# An antibody Fv against an archaeal ACT domain

## The starting design and its footprint

The starting design was an antibody Fv that sat against two helices and their neighboring loops on an ACT domain-containing protein from unclassified Candidatus Micrarchaeota. All structures and binding effects described here came from a prediction model, not from laboratory experiments.

Target: MKELHVIAANQPGVLAGISDALYAENVNIESIVAESMGDNGVIRLLTRDAVKARKALEGLGYKVMDSDILVLGLADKPGELARISHLLGENGVNIENVYLLSKEQNTTFLAMRVSDYNHARKLLVREVRD

Starting design: VH: QVQLVQSGAEVKKPGESVKVSCKASGYTFIHYDSHWVRQAPGQGLEWMGWIEPYLNDQQYNEKFKGRVTITADKSTSTAYMELSSLRSEDTAVYYCARLLLISAYWGQGTTVTVSS VL: DIQMTQSPSSLSASVGDRVTITCKASQNIKDYLAWYQQKPGKAPKLLISSASTLQSGVPSRFSGSGSGTDFTLTISSLQPEDFATYFCQQMNGLTYTFGQGTKVEIK

Numbering runs sequentially along each chain rather than following an antibody scheme. Heavy-chain Thr28, His31 and Tyr32 hydrogen-bonded to target Glu90, while CDR-H2 lay along the target from Lys77 to His86. Heavy-chain Leu101 and Ile102 covered the target's Lys122, Leu123 and Val125. Salt bridges joined heavy-chain Asp33 to target Arg126 and light-chain Asp31 to target Arg121.

Each round mutated the best design so far, called the template, and was compared with it.

## CDR-H3 and its neighbors

Round 1 combined heavy-chain D57N+L100Y with light-chain Y32K+T53S, and predicted binding improved. Asn57 traded a salt bridge to target Lys77 for a hydrogen bond, removing a negative charge near target Glu80. Tyr100 packed against target Leu123 and Val125, where leucine had only grazed Leu123. Lys32 left target Val125 for the Val128 backbone and a salt bridge with Asp130, and Ser53 hydrogen-bonded to target Lys122. Any of these could have helped, and together they formed the new template.

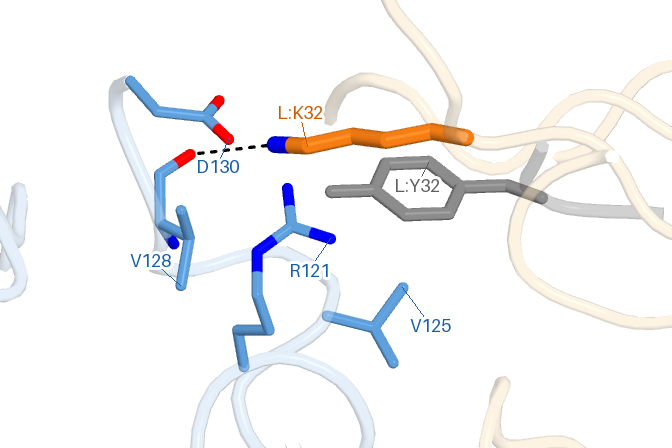
Light-chain Y32K, with the old side chain gray, the new one orange, and target Arg121, Val125, Val128 and Asp130 blue. Only one of the repeated predictions is pictured each time, with dashes for its possible hydrogen bonds; the text follows the consensus of the predictions, so the two can differ.

In round 2, heavy-chain Y100V+L101Y+I102L reduced predicted binding. Leu102 kept isoleucine's contacts, but Val100 lost target Leu123 and Val125. Tyr101 gave up target Val125 and a backbone hydrogen bond to Lys122. The looser hydrophobic cover probably mattered.

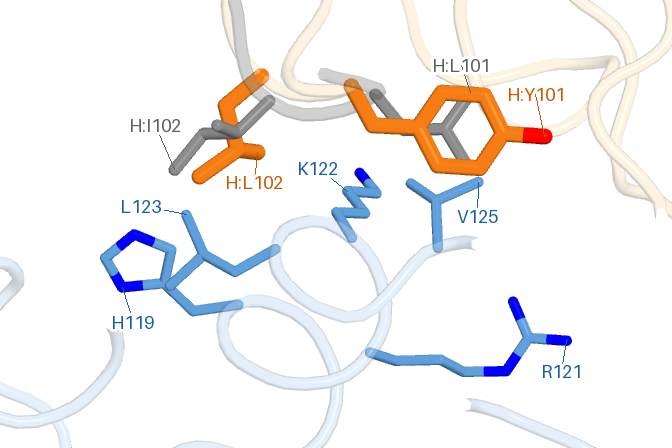
Heavy-chain L101Y+I102L near target His119, Lys122, Leu123 and Val125.

## CDR-H2 and the Arg83 helix

Round 3, heavy-chain E52D+I102P with light-chain G93F, was far less likely to bind, by the model. No reliable pose emerged, so the new contacts were unknown. Glu52 had lain against target Arg83, and Ile102 against His119, Lys122 and Leu123. Proline may have distorted CDR-H3, or phenylalanine crowded target Arg126.

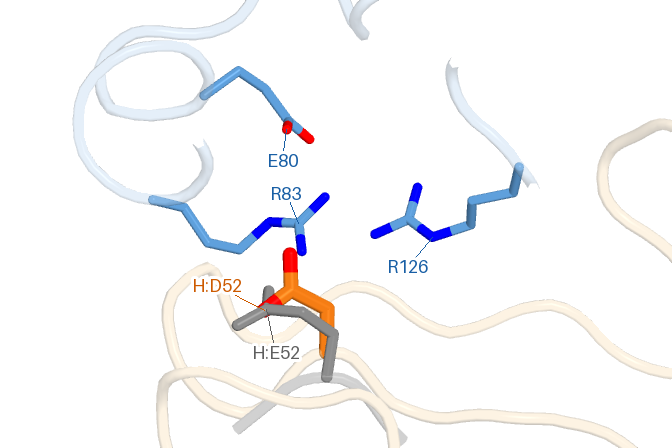
Heavy-chain E52D beside target Glu80, Arg83 and Arg126.

Round 4 brought heavy-chain D33H+Y54D and light-chain G93N+L94W, and predicted affinity fell sharply. The model could not place this variant with confidence. The mutations removed the acid paired with target Arg126, the leucine packed against that arginine, and the ring covering target Ala82, Arg83 and His86. Each was a plausible cost.

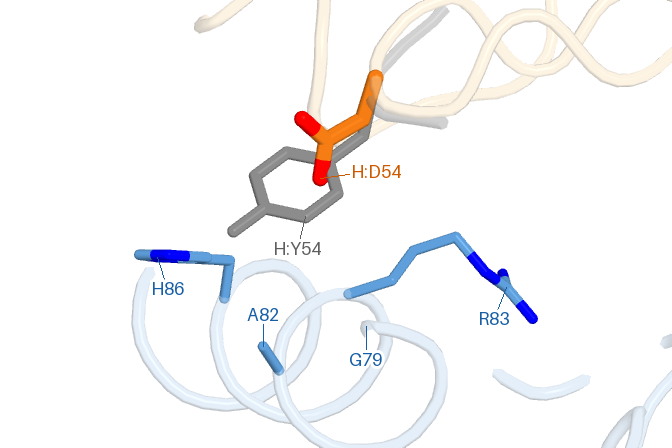
Heavy-chain Y54D, overlaid on the template's pose, near target Ala82, Arg83 and His86.

With heavy-chain E52L+L101D in round 5, predicted binding was greatly reduced. Leu52 still touched target Arg83, though without a complementary charge. Asp101 stayed against target Lys122 but formed no salt bridge, and lost both the backbone hydrogen bond and Val125. A carboxylate probably suited this nonpolar patch poorly, even beside a lysine.

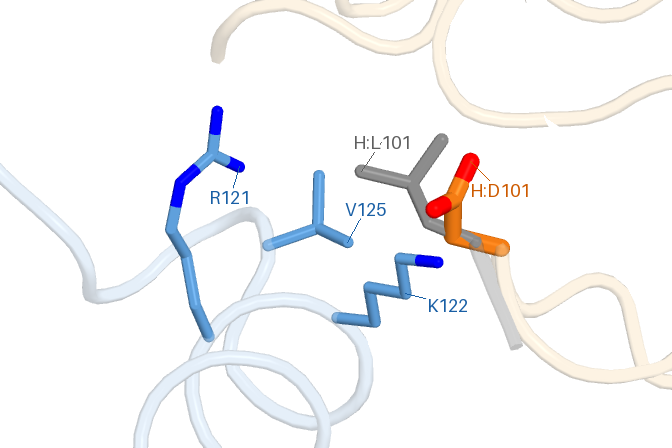
Heavy-chain L101D near target Arg121, Lys122 and Val125.

Round 6 joined heavy-chain Y54N+L55Y+L101I to light-chain Y96F, and predicted affinity dropped steeply. No trustworthy complex was available to explain why. Position 54 had lost its ring, and a bulkier residue had replaced Leu55 against target Gly79 and Glu80. The other mutations altered side chains touching target Val125.

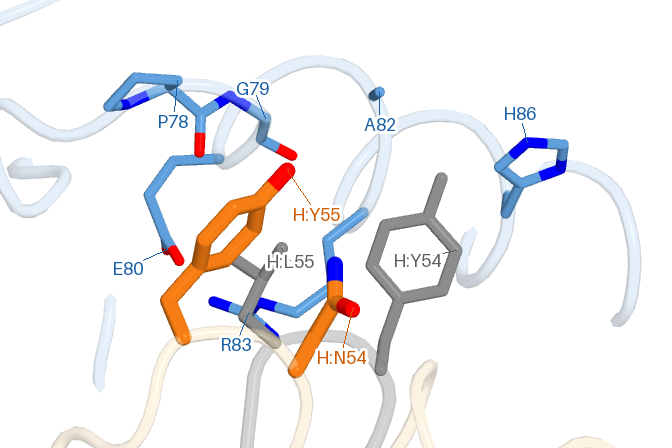
Heavy-chain Y54N+L55Y along target Gly79, Glu80, Ala82, Arg83 and His86.

## Around Val125 and Arg126

Round 7 paired heavy-chain S103G with light-chain Y96N, and predicted affinity increased. Neither new residue touched the target steadily, and Tyr96's packing on target Val125 was gone. Light-chain Lys30 and Lys32 gained hydrogen bonds to the target backbone at Arg129 and Val125, respectively, while the Asp130 salt bridge disappeared. The loops may have settled differently, but the contacts offered no clear explanation. This became the template.

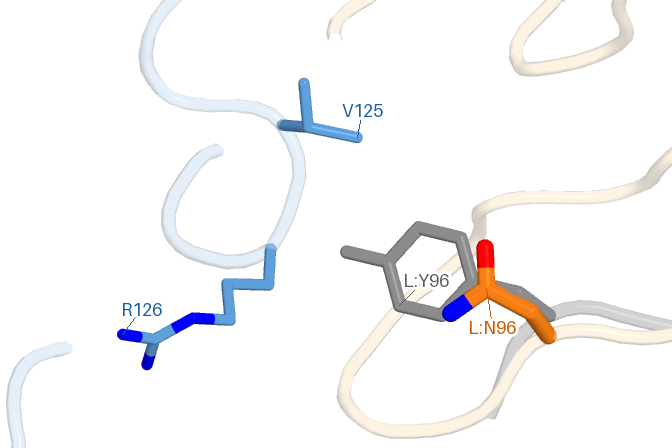
Light-chain Y96N near target Val125 and Arg126.

In round 8, heavy-chain D33S+E52Y+L101M plus light-chain S50Q left the Fv much less likely to bind, by the model. Its placement was uncertain. The acids facing target Arg126 and Arg83 had both been removed, which may have spoiled the charge match, though the changes beside target Lys122 could also have contributed.

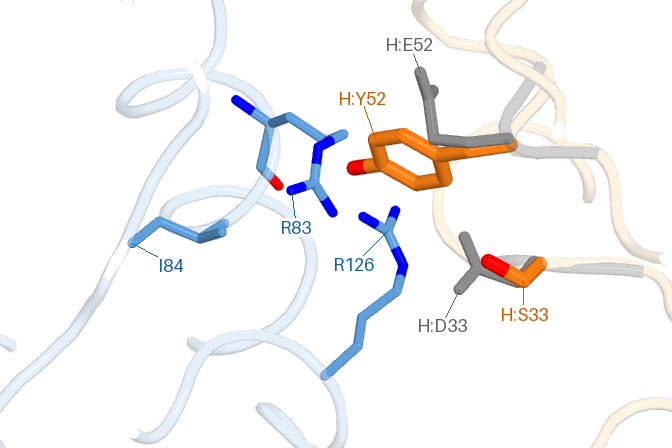
Heavy-chain D33S+E52Y, superimposed on the template's pose, with target Arg83, Ile84 and Arg126.

Round 9 tried heavy-chain Y54F with light-chain M91F, and predicted binding was essentially unchanged. Phe54 covered target Ala82, Arg83 and His86 as tyrosine had, suggesting that the hydroxyl was dispensable. Phe91 took over methionine's contact with target Val125. The round 7 template stayed.

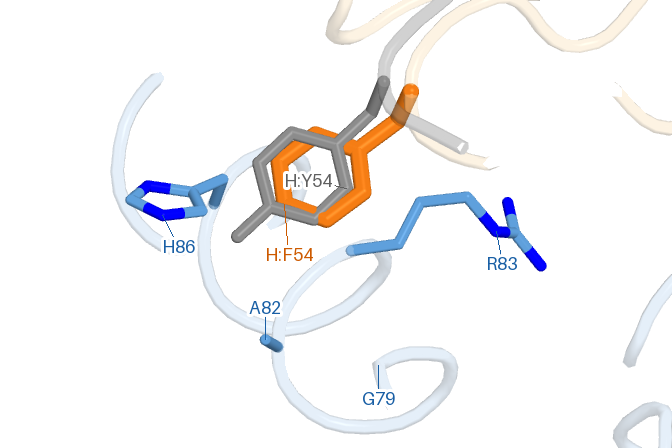
Heavy-chain Y54F against target Ala82, Arg83 and His86.

## The heavy-chain loops along the helices

Heavy-chain Y32L+L55A+I102R, in round 10, cut predicted affinity severely. There was no dependable pose to inspect. Leucine could not reproduce Tyr32's hydrogen bonds to target Glu90 and Asn91, and alanine offered less surface to target Gly79 and Glu80. Arginine put a positive charge where isoleucine had lain against target Lys122, a likely mismatch.

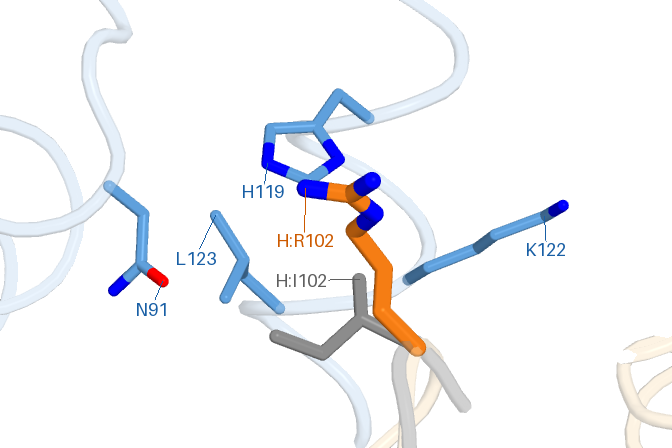
Heavy-chain I102R, placed on the template's pose, near target His119, Lys122 and Leu123.

Round 11 combined heavy-chain E52D+I102P with light-chain K32Y+G93F, and predicted binding was again far weaker. The model found no convincing arrangement. Restoring tyrosine removed the amine that had bonded to the target backbone at Val125 and Val128, but the other mutations had already fared as badly without it in round 3.

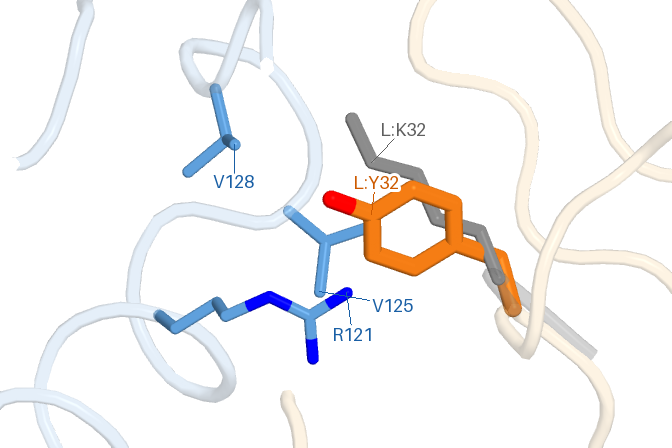
Light-chain K32Y near target Arg121, Val125 and Val128.

For round 12, heavy-chain E52K+Y54G, the decrease in predicted affinity was large. Lys52 found a salt bridge with target Glu127 but sat close to the like-charged Arg83, and Gly54 lost the ring's packing on the helix. Heavy-chain Asp33 also gained a salt bridge, to target Arg83. These new ion pairs apparently could not offset the repulsion, the lost packing, or both.

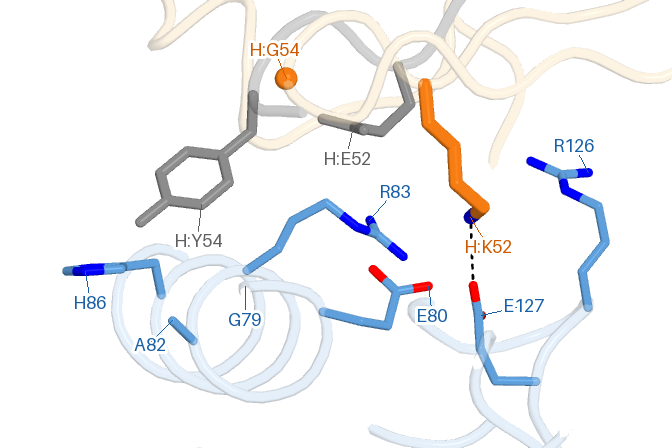
Heavy-chain E52K+Y54G with target Glu80, Arg83, His86 and Glu127.

Round 13 introduced heavy-chain Y32R+D33L+Y100E, and the model judged binding far less likely. The pose was too uncertain to interpret. Charged residues had replaced the rings on target Leu87 and Leu123, while leucine had replaced the acid at target Arg126. All three mutations seemed to oppose the local chemistry.

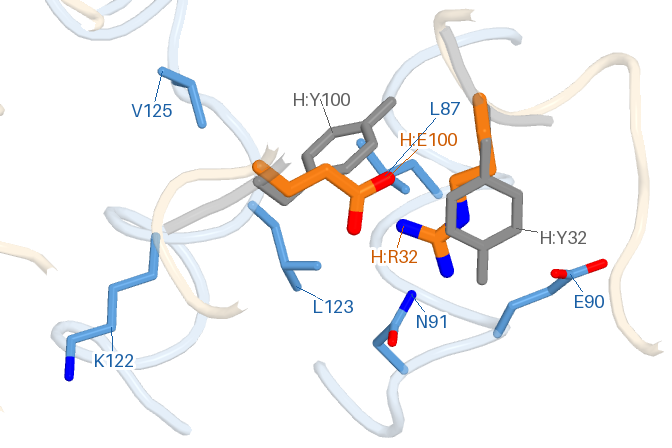
Heavy-chain Y32R+Y100E, overlaid on the template's pose, near target Leu87, Glu90, Asn91 and Leu123.

## The Lys122 patch and the CDR-H2 edge

In round 14, heavy-chain L101V with light-chain K32G+S49R+S50G lowered predicted affinity. Val101 still packed on target Lys122 and Val125 but lacked the backbone hydrogen bond. Gly32 lost lysine's bonds to the target backbone, and neither Arg49 nor Gly50 made steady contact. A new salt bridge from light-chain Asp31 to target Lys122 apparently did not compensate.

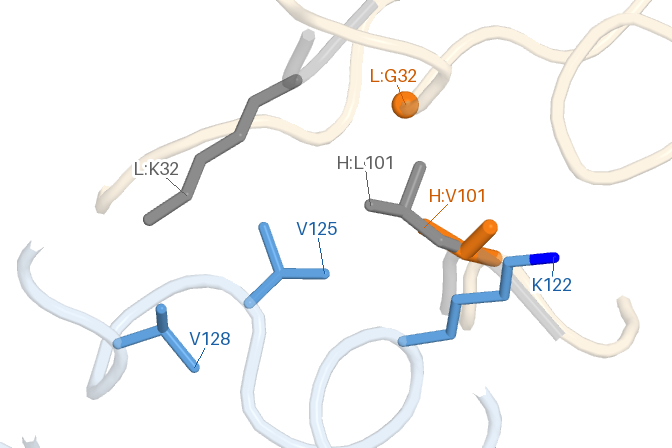
Heavy-chain L101V and light-chain K32G near target Lys122, Val125 and Val128.

Round 15 put heavy-chain Y54L+L101F alongside light-chain S49I, and predicted binding was reduced. Phe101 preserved leucine's contacts, and Ile49 added packing on target Lys122. However, Leu54 held only target Arg83, releasing Ala82 and His86, and light-chain Ser53 lost its hydrogen bond to target Lys122. The missing ring was one plausible cause.

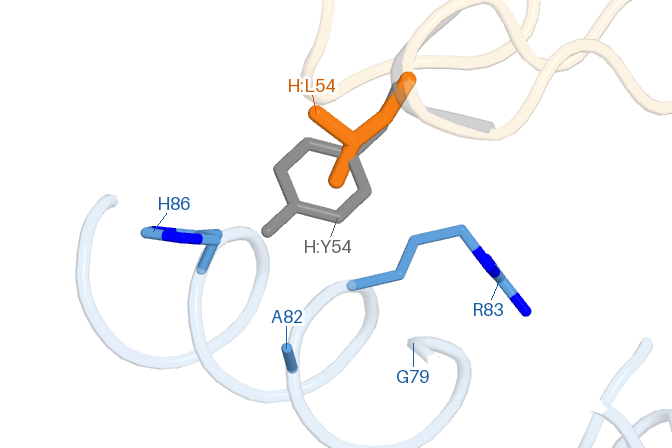
Heavy-chain Y54L beside target Ala82, Arg83 and His86.

Round 16 used heavy-chain Y54F with light-chain S50L+M91F, and predicted affinity rose. The phenylalanines kept their predecessors' contacts, while Leu50 packed against target Arg121 and Lys122, where serine had merely brushed Lys122. Round 9 had tested the same design without S50L, so the gain belonged to leucine in this background. Arginine and lysine have long hydrocarbon stems, which probably gave it a nonpolar surface to rest on. This variant became the template.

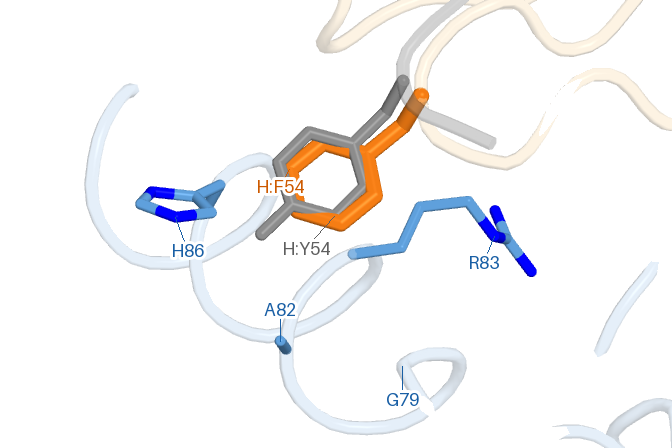
Heavy-chain Y54F near target Gly79, Ala82, Arg83 and His86.

Round 17, heavy-chain L55F+Y100G with light-chain L94N, greatly reduced predicted binding. No pose was credible. Glycine removed the ring that by then packed on target Leu87 and Leu123, and phenylalanine may have been too bulky against target Gly79 and Glu80. Leu94 had only skimmed target Arg126.

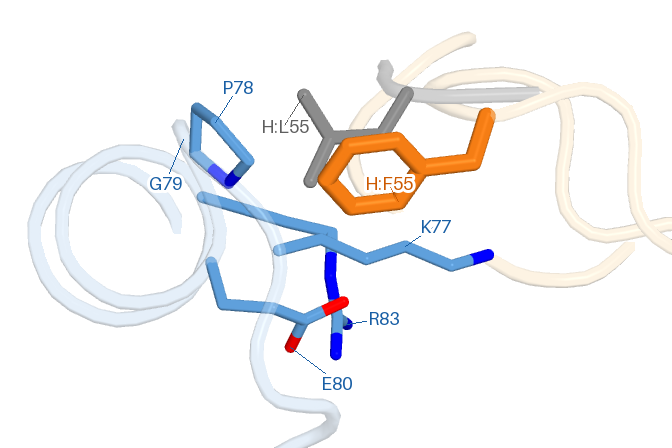
Heavy-chain L55F near target Lys77, Gly79, Glu80 and Arg83.

## What this surface asks of a binder

The best design came from round 16. It carried heavy-chain Y54F+D57N+L100Y+S103G and light-chain Y32K+S50L+T53S+M91F+Y96N. Its interface was confidently modelled, and it was far more likely to bind than the starting design, by the model.

Final design: VH: QVQLVQSGAEVKKPGESVKVSCKASGYTFIHYDSHWVRQAPGQGLEWMGWIEPFLNNQQYNEKFKGRVTITADKSTSTAYMELSSLRSEDTAVYYCARLYLIGAYWGQGTTVTVSS VL: DIQMTQSPSSLSASVGDRVTITCKASQNIKDKLAWYQQKPGKAPKLLISLASSLQSGVPSRFSGSGSGTDFTLTISSLQPEDFATYFCQQFNGLTNTFGQGTKVEIK

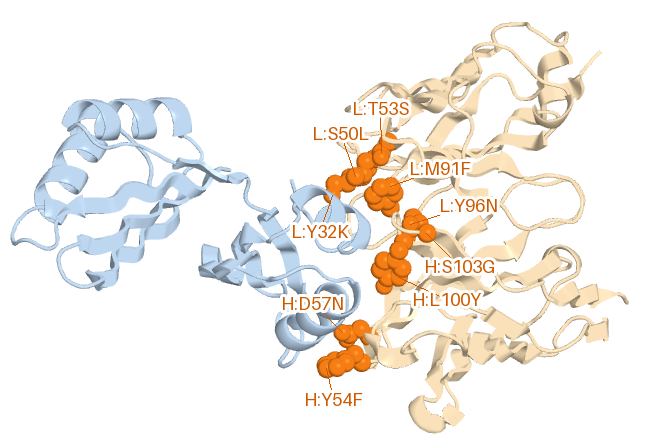
The final complex, with the target pale blue, the binder pale orange, and side chains that differ from the start as orange spheres.

The predictions favored nonpolar cover over the target's Leu87, Leu123 and Val125 and the stems of Arg121 and Lys122. Heavy-chain Tyr100, Leu101 and Ile102 supplied it, along with light-chain Phe91 and Leu50, the last being the only individually isolated gain. They also favored an aromatic ring at heavy-chain position 54, spanning target Ala82, Arg83 and His86, with leucine beside it at 55.

Among polar contacts, the favored designs kept heavy-chain Asp33 and Glu52 facing target Arg126 and Arg83, and light-chain Asp31 facing Arg121. They held hydrogen bonds from heavy-chain Tyr32 to target Glu90 and Asn91, from heavy-chain Asn57 to Lys77, and from light-chain Lys32 to the Val128 backbone.

The model disfavored variants that put charges or proline into heavy-chain positions 100 to 102, stripped the rings from heavy-chain 32, 54 or 100, or replaced the acids at heavy-chain 33 and 52. Those mutations always came in combinations, so their individual costs remained inferences.